Antibody variants against a Helotiales inhibitor I9 domain

The target is an inhibitor I9 domain-containing protein from Helotiales fungi, and the sequence used may be just one domain of it. The site spans several strands, their neighbouring loops and the C-terminal tail. No binder here has been made or assayed; all structures and binding effects are computed.

Target sequence: MVRHIVNCKTKADVEPAKKLVEEQGGKIVDTYTLIPAFVVDMPKDSVSAFESSPHIETVELDSEVKTQG

Starting antibody Fv: VH: QVQLVQSGGEVKKPGASVKVSCKASGYTFRRHLISWVRQAPGQGLEWMGWIAPVRGSIKYAQKVQGRVSMTIDTHTSTANMELRSLRSDDTAVYYCAKIVQLDKIETDEKDRFVWGQGTTVTVSS VL: DVVMTQSPLSLPVTLGQPASISCRSSQSVVDKDGNNLLSWFQQRPGQSPRRLIYKASNRDSGVPDRFSGSGSGTDFTLKISRVEAEDVGVYYCMQIYDTKFTFGGGTKVEIK

Predicted starting complex, target first:
Amino acid sequence: MVRHIVNCKTKADVEPAKKLVEEQGGKIVDTYTLIPAFVVDMPKDSVSAFESSPHIETVELDSEVKTQG
Amino acid sequence: QVQLVQSGGEVKKPGASVKVSCKASGYTFRRHLISWVRQAPGQGLEWMGWIAPVRGSIKYAQKVQGRVSMTIDTHTSTANMELRSLRSDDTAVYYCAKIVQLDKIETDEKDRFVWGQGTTVTVSS
Amino acid sequence: DVVMTQSPLSLPVTLGQPASISCRSSQSVVDKDGNNLLSWFQQRPGQSPRRLIYKASNRDSGVPDRFSGSGSGTDFTLKISRVEAEDVGVYYCMQIYDTKFTFGGGTKVEIK
């Protein structure tokens, strides 16, 4: 499972986009309150299926960046 | 340890511009919003706006709309705020703050609301 | 914009006594999941603000249990059960329900 941030076109697109994620075997991790975006865990190589959705603007890796101490 | 380290204080003349930088460390910079807040001497906190590194979504406070620009550089994990056409009533300490909009995610980023140390901007004629 | 009104503006308190600070919003700050999107901040003299309470009643990590938040909808209260010398400073409420955030005017807590 690889974690991504899904950015939707509008707030109304968030729920349909979440359903698509679940249909593709993904899991909803969390939802932003101020922007139409949410965090998902997806099977590897599933990003192209989401980018073709009419509800999804972009899908970005939610990479963890650890700073040098 | 989440840290926001801001650029040094500045003295400006009316009509000039100022750019305050805010370098973030200790968390996934792209994931969370940066808000800018200022405080005039002896006054309360005034929200100026926020920027989301995801797609660069921005909201500005009405009072500074048209004079402020907020930008993000994800390569350096830095947020910048520029305020133009400075007036004497823009004299303030300027703060950046990390804002977490996610409730359910379990991460190393447990410090949900962290402030920078502040940058004093003095506008004098 | 959502207007946040704090009272009192100044609060002189004897050490060891309780303090209570009120914050009222001009509209409900409750989201669709029932969360009160209101925070309380403390600013000690010469320091950056620090969050004490989020979602009206949850203490942030490292905040002493003498601080508590309560209220819902439009009316909120921050209480300090026994004021200590280190509690001197200005306290602010803030809402993040609206996309444009707003602070209350602040309450200055002093030891008398």

Numbering is sequential along each chain. Binder residues are marked VH or VL, and unmarked residues belong to the target. Each variant is built on the running best and compared with it.

The verdict on VH Asp103Glu, in CDR-H3, is unchanged predicted binding. Both residues hydrogen-bond to Asp30 through their backbone, which needs no particular side chain. The glutamate adds packing and a backbone hydrogen bond with Thr31, but VH Leu102 loses its packing on Thr31 and Val39. These changes may cancel, and the swap is not kept.

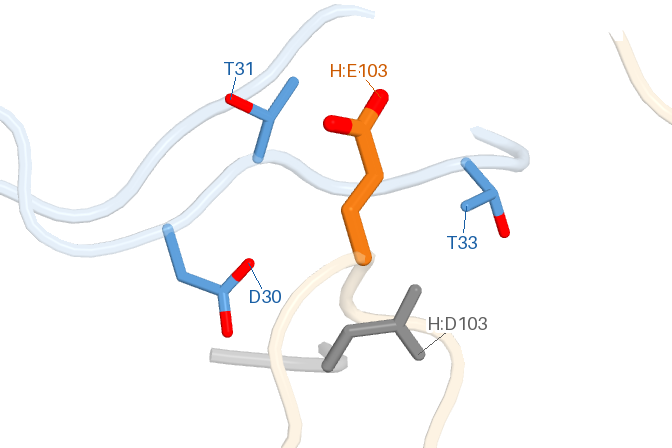
VH Asp103Glu, with the old side chain in gray, the new one in orange, and target Asp30, Thr31 and Thr33 in blue. Here and below, any dashes link polar atoms that lie close in one sampled model; the discussion ignores those that don't recur across predictions.

The short version for VH Ser57Asn, in CDR-H2: better predicted binding. Serine only grazes Ile35, whereas asparagine packs against it and hydrogen-bonds to Asn7. VH Leu33 also gains packing on Tyr32 and Leu34. The longer, neutral amide seems to suit a spot with both polar and greasy neighbours. This becomes the running best.

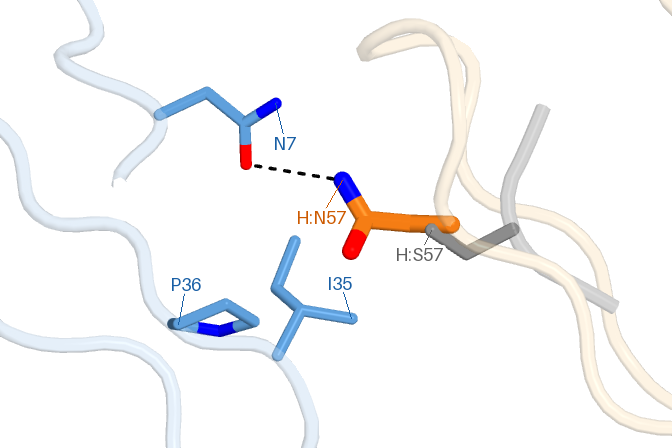
VH Ser57Asn with target Asn7, Ile35 and Pro36.

VH Arg55Thr, also in CDR-H2, is predicted to be about neutral. The backbone hydrogen bond from arginine to Asn7 gives way to threonine packing on the same residue, and VH Leu33 and VH Val54 lose some packing. The long, positive side chain appears dispensable, but threonine offers no advantage and is set aside.

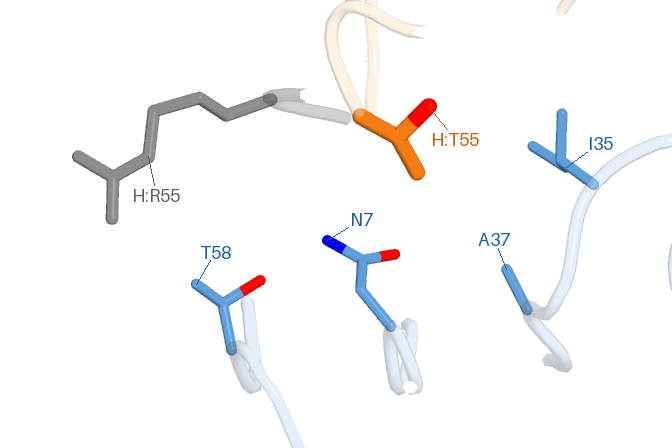
VH Arg55Thr with target Asn7, Ile35, Ala37 and Thr58.

Predicted binding with VH Gly26Tyr, in CDR-H1, worsens. Glycine brushes Thr67 and Gln68 in the tail, and the much larger tyrosine only brushes Lys66 and Thr67. Elsewhere, VH Leu33 loses Tyr32 and VH Arg55 loses its bond to Asn7. The ring gains no firm contact and may disturb a loop shape that glycine permits, so glycine stays.

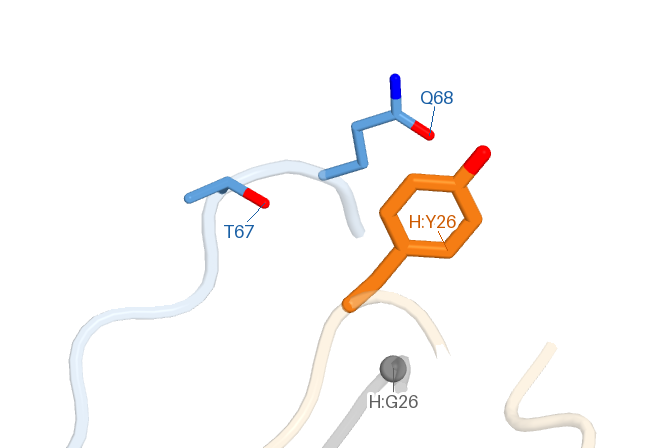
VH Gly26Tyr with target Thr67 and Gln68, the old binder laid onto the new pose.

VH Arg55Gly makes predicted binding stronger. The backbone bond to Asn7 goes, leaving only glancing contact with Asn7 and Thr58. Next door, VH Val54 trades packing on Asn7 for Glu60, while VH Leu33 lets go of Leu34. These contacts alone do not explain the gain. Since threonine did not help, glycine's backbone freedom may be what lets the loop settle. The running best now carries VH Arg55Gly/Ser57Asn.

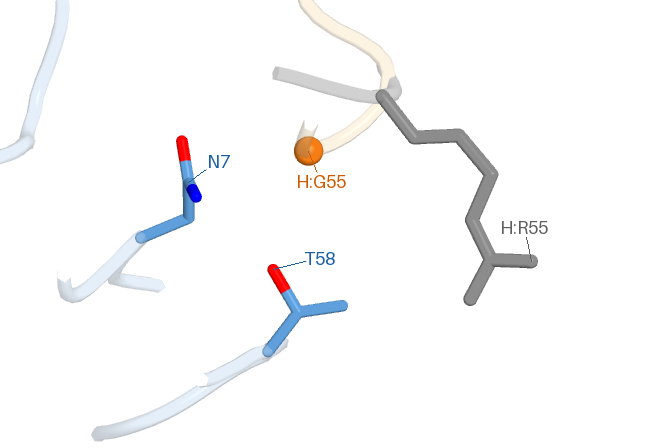
VH Arg55Gly with target Asn7 and Thr58.

VH Asn57Glu weakens modelled binding to the target. Both side chains pack on Ile35. Some contacts appear elsewhere, but VH Val54 leaves Glu60 and VH Arg30 loses a hydrogen bond to the Leu61 backbone. A charge beside hydrophobic Ile35 is plausibly harder to accommodate than a neutral amide. Asparagine stays.

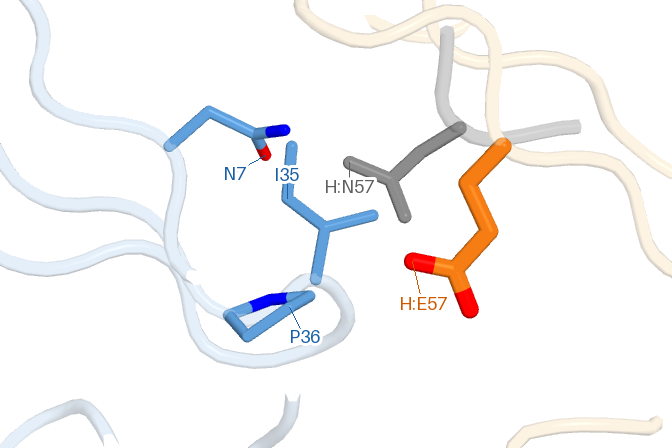
VH Asn57Glu with target Asn7, Ile35 and Pro36.

The verdict on VH Gly55Pro is reduced predicted binding. Like glycine, proline skims Asn7 and Thr58, and it also grazes Glu60. VH Val54 shifts from Glu60 back to Asn7, and VH Arg30 loses its Leu61 bond. Proline restricts the backbone, so the result fits the idea that this position benefits from flexibility. Glycine is retained.

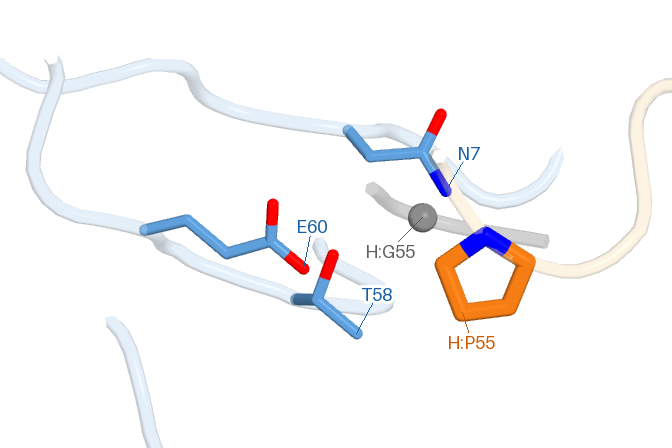
VH Gly55Pro with target Asn7, Thr58 and Glu60.

The short version for VH Asp111Gly, in CDR-H3: likely no change in predicted binding. Neither residue makes a lasting contact with the target, and the rest of the interface is undisturbed. Removing a charge away from the contact surface seems to matter little. The swap is dropped.

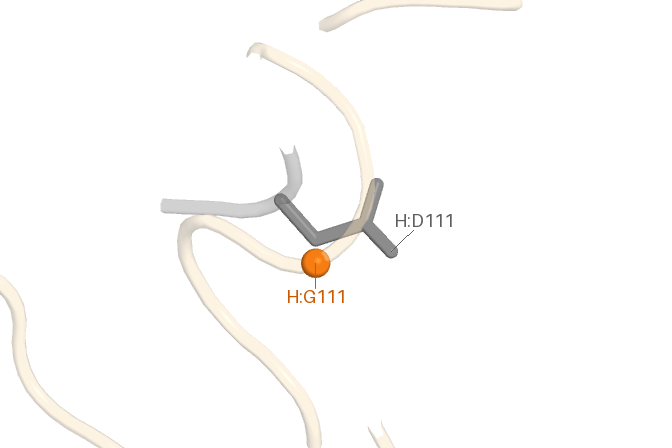
VH Asp111Gly, with no target residue close enough to be drawn.

VH Arg31Tyr/VL Thr99Asn, in CDR-H1 and CDR-L3, is predicted to be a better binder. VH Arg31 has a salt bridge with Asp62 and a backbone bond to Tyr32, but sits near the like-charged Arg3. Tyrosine removes that repulsion while packing on and hydrogen-bonding to Asp62. VH Arg30 picks up both the salt bridge and the Tyr32 bond, and packs on Ile5. VL Asn99 keeps threonine's packing on Leu34 and adds a hydrogen bond to its backbone. Either swap could account for the gain, and both enter the running best.

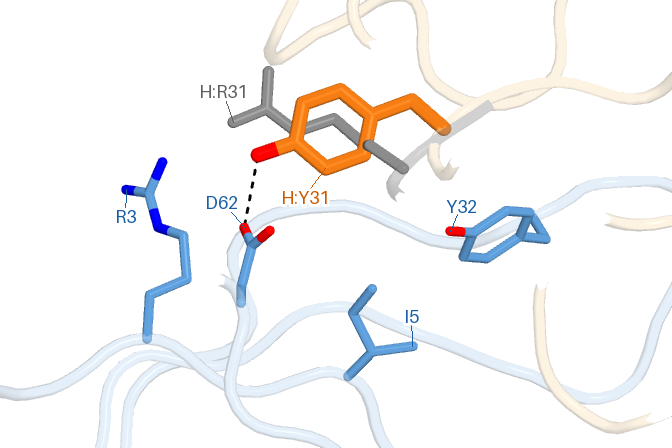
VH Arg31Tyr with target Arg3, Ile5, Tyr32 and Asp62.

Predicted binding with VH Gly26Thr/Val54Ser worsens sharply. Threonine loses glycine's light contact with the tail. In CDR-H2, valine packs on Ile5, Tyr32 and Glu60, and serine replaces all of that with a hydrogen bond to Asn7. VH Gln101 also loses its side-chain contacts with Thr33. Giving up hydrophobic packing is a plausible cost, but the two swaps cannot be separated. Neither is kept.

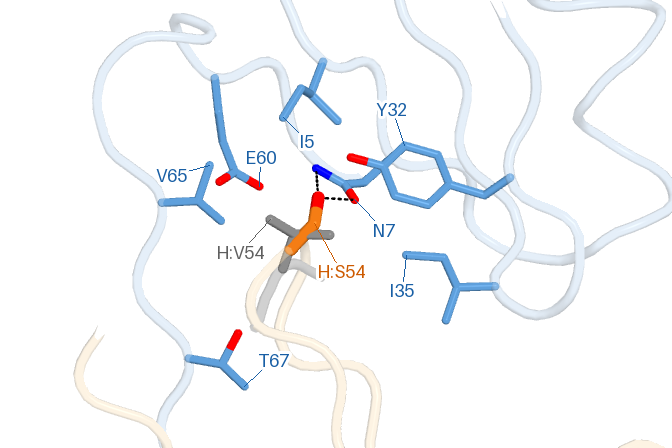
VH Val54Ser with target Ile5, Asn7, Tyr32, Ile35, Glu60, Val65 and Thr67.

VH Ile99Pro, at the base of CDR-H3, makes modelled binding weaker. Isoleucine just reaches Leu34, while proline has no stable contact, and VL Asn99 loses its bond to the Leu34 backbone. A residue with little direct contact may still support the site around it. Isoleucine stays.

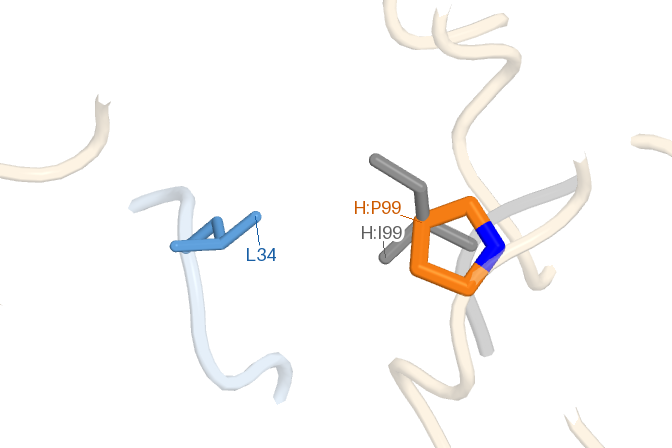
VH Ile99Pro with target Leu34.

VH Gly26Asp/Leu33Met, both in CDR-H1, weakens predicted binding to the target. Aspartate loses the light tail contact, while methionine packs on Leu34 as leucine does. VH Val54 moves off Glu60, and VH Gln101 loses side-chain hydrogen bonds to Thr33. The earlier tyrosine result makes the loss of glycine a suspect, though methionine is not cleared. The pair is dropped.

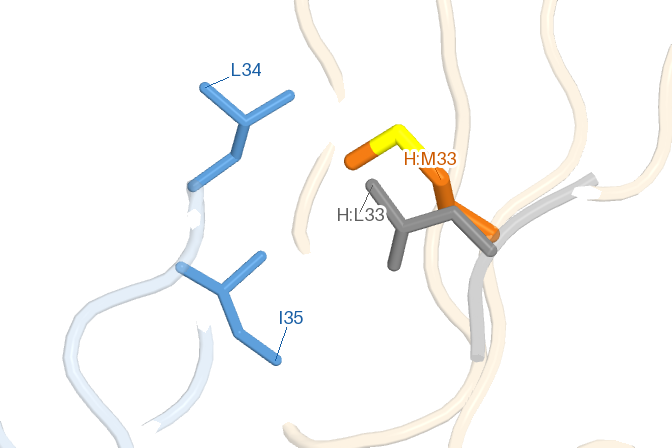
VH Leu33Met with target Leu34 and Ile35.

The verdict on VH Tyr27Val, in CDR-H1, is reduced predicted binding. Tyrosine uses its backbone to hydrogen-bond with both the backbone and side chain of Thr67, whereas valine makes no persistent contact. The VH Gly55 backbone also loses a bond it has to Glu60 in the running best. The ring probably helps hold the loop where its backbone can meet the tail, and it stays.

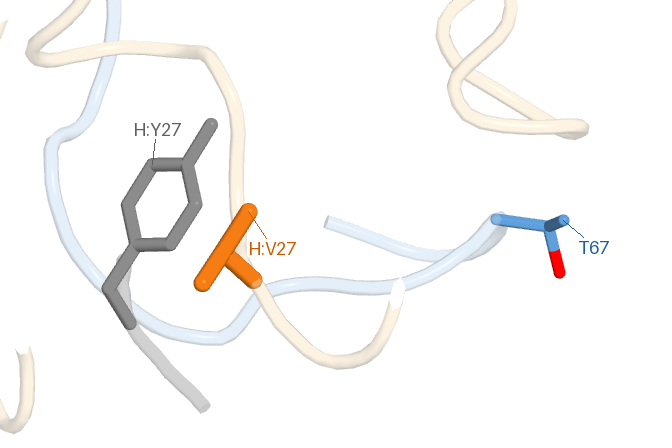
VH Tyr27Val with target Thr67.

The short version for VH Thr28Val, in CDR-H1: worse predicted binding. Threonine grazes Lys66, and the similarly shaped valine grazes Val65 instead. VH Val54 loses Ile5, and VH Gly55 loses its Glu60 bond. The hydroxyl may help organise the loop, although such faint direct contacts explain little. Threonine is retained.

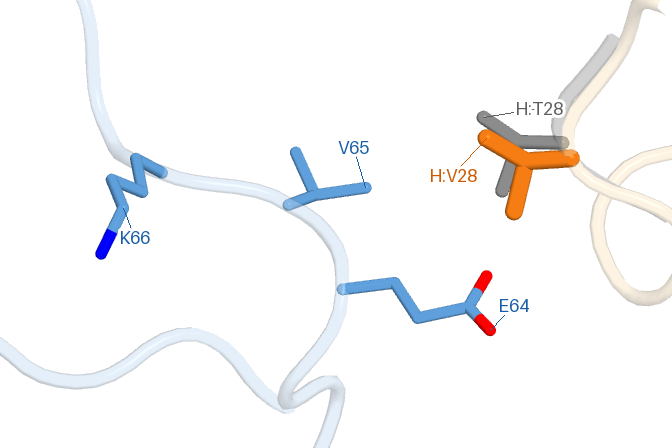
VH Thr28Val with target Glu64, Val65 and Lys66.

VH Tyr31Glu is predicted to be a far worse binder. Tyrosine's packing and hydrogen bond with Asp62 are replaced by two negative charges close together. VH Arg30 loses its Asp62 salt bridge and its Tyr32 bond, and VH Val54 loses Tyr32. Repulsion is the likely cause, as both arginine and tyrosine can pair with Asp62 from here. Tyrosine stays.

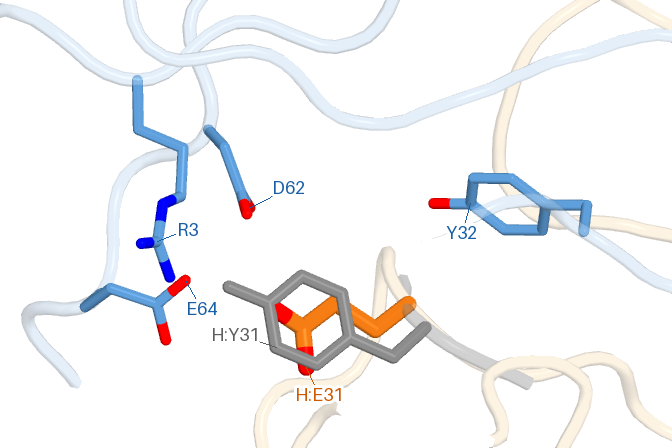
VH Tyr31Glu with target Arg3, Tyr32, Asp62 and Glu64.

Predicted binding with VH Gln101Asp, in CDR-H3, holds. Like glutamine, aspartate packs on Tyr32, Thr33 and Leu34, and hydrogen-bonds to the Thr33 side chain and the Thr33 and Leu34 backbone. VH Tyr31 gains some contacts as others are lost elsewhere. A hydrogen-bond acceptor seems to be what counts, with or without charge. The swap is not kept.

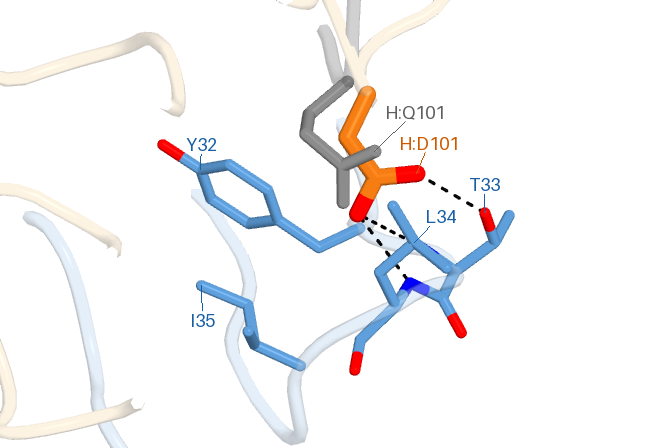
VH Gln101Asp with target Tyr32, Thr33, Leu34 and Ile35.

The overall best is VH Arg31Tyr/Arg55Gly/Ser57Asn with VL Thr99Asn. It is predicted to bind far better than the start, with a confidently modelled interface.

Final sequence: VH: QVQLVQSGGEVKKPGASVKVSCKASGYTFRYHLISWVRQAPGQGLEWMGWIAPVGGNIKYAQKVQGRVSMTIDTHTSTANMELRSLRSDDTAVYYCAKIVQLDKIETDEKDRFVWGQGTTVTVSS VL: DVVMTQSPLSLPVTLGQPASISCRSSQSVVDKDGNNLLSWFQQRPGQSPRRLIYKASNRDSGVPDRFSGSGSGTDFTLKISRVEAEDVGVYYCMQIYDNKFTFGGGTKVEIK

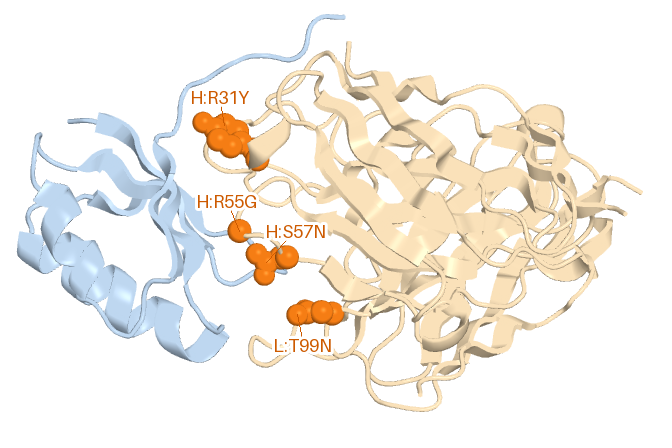
The final complex, with the target in pale blue, the binder in pale orange and side chains that differ from the start as orange spheres.

The predictions favor a binder that covers the stretch from Val29 to Ile35. VH Asp103, VH Lys104 and VH Ile105 offer backbone hydrogen bonds to Asp30, while hydrophobic VH Leu102 and VH Ile105 pack around Val39. VH position 101 suits an acceptor, glutamine or aspartate, for Thr33 and the Leu34 backbone. Leu34 itself is met by VH Leu33, VL Phe101 and the amide of VL Asn99. Ile35 takes packing from VH Trp50, VH Ala52 and a neutral amide at VH position 57.

Alongside, the predictions favor hydrophobic VH Val54 over Ile5 and Tyr32, followed by flexible VH Gly55. Asp62 is well served by positive VH Arg30 with neutral, hydrogen-bonding VH Tyr31, and the tail by keeping VH Gly26, VH Tyr27 and VH Thr28. They argue against glutamate at VH position 57, proline at VH positions 55 and 99, and above all an acid facing Asp62.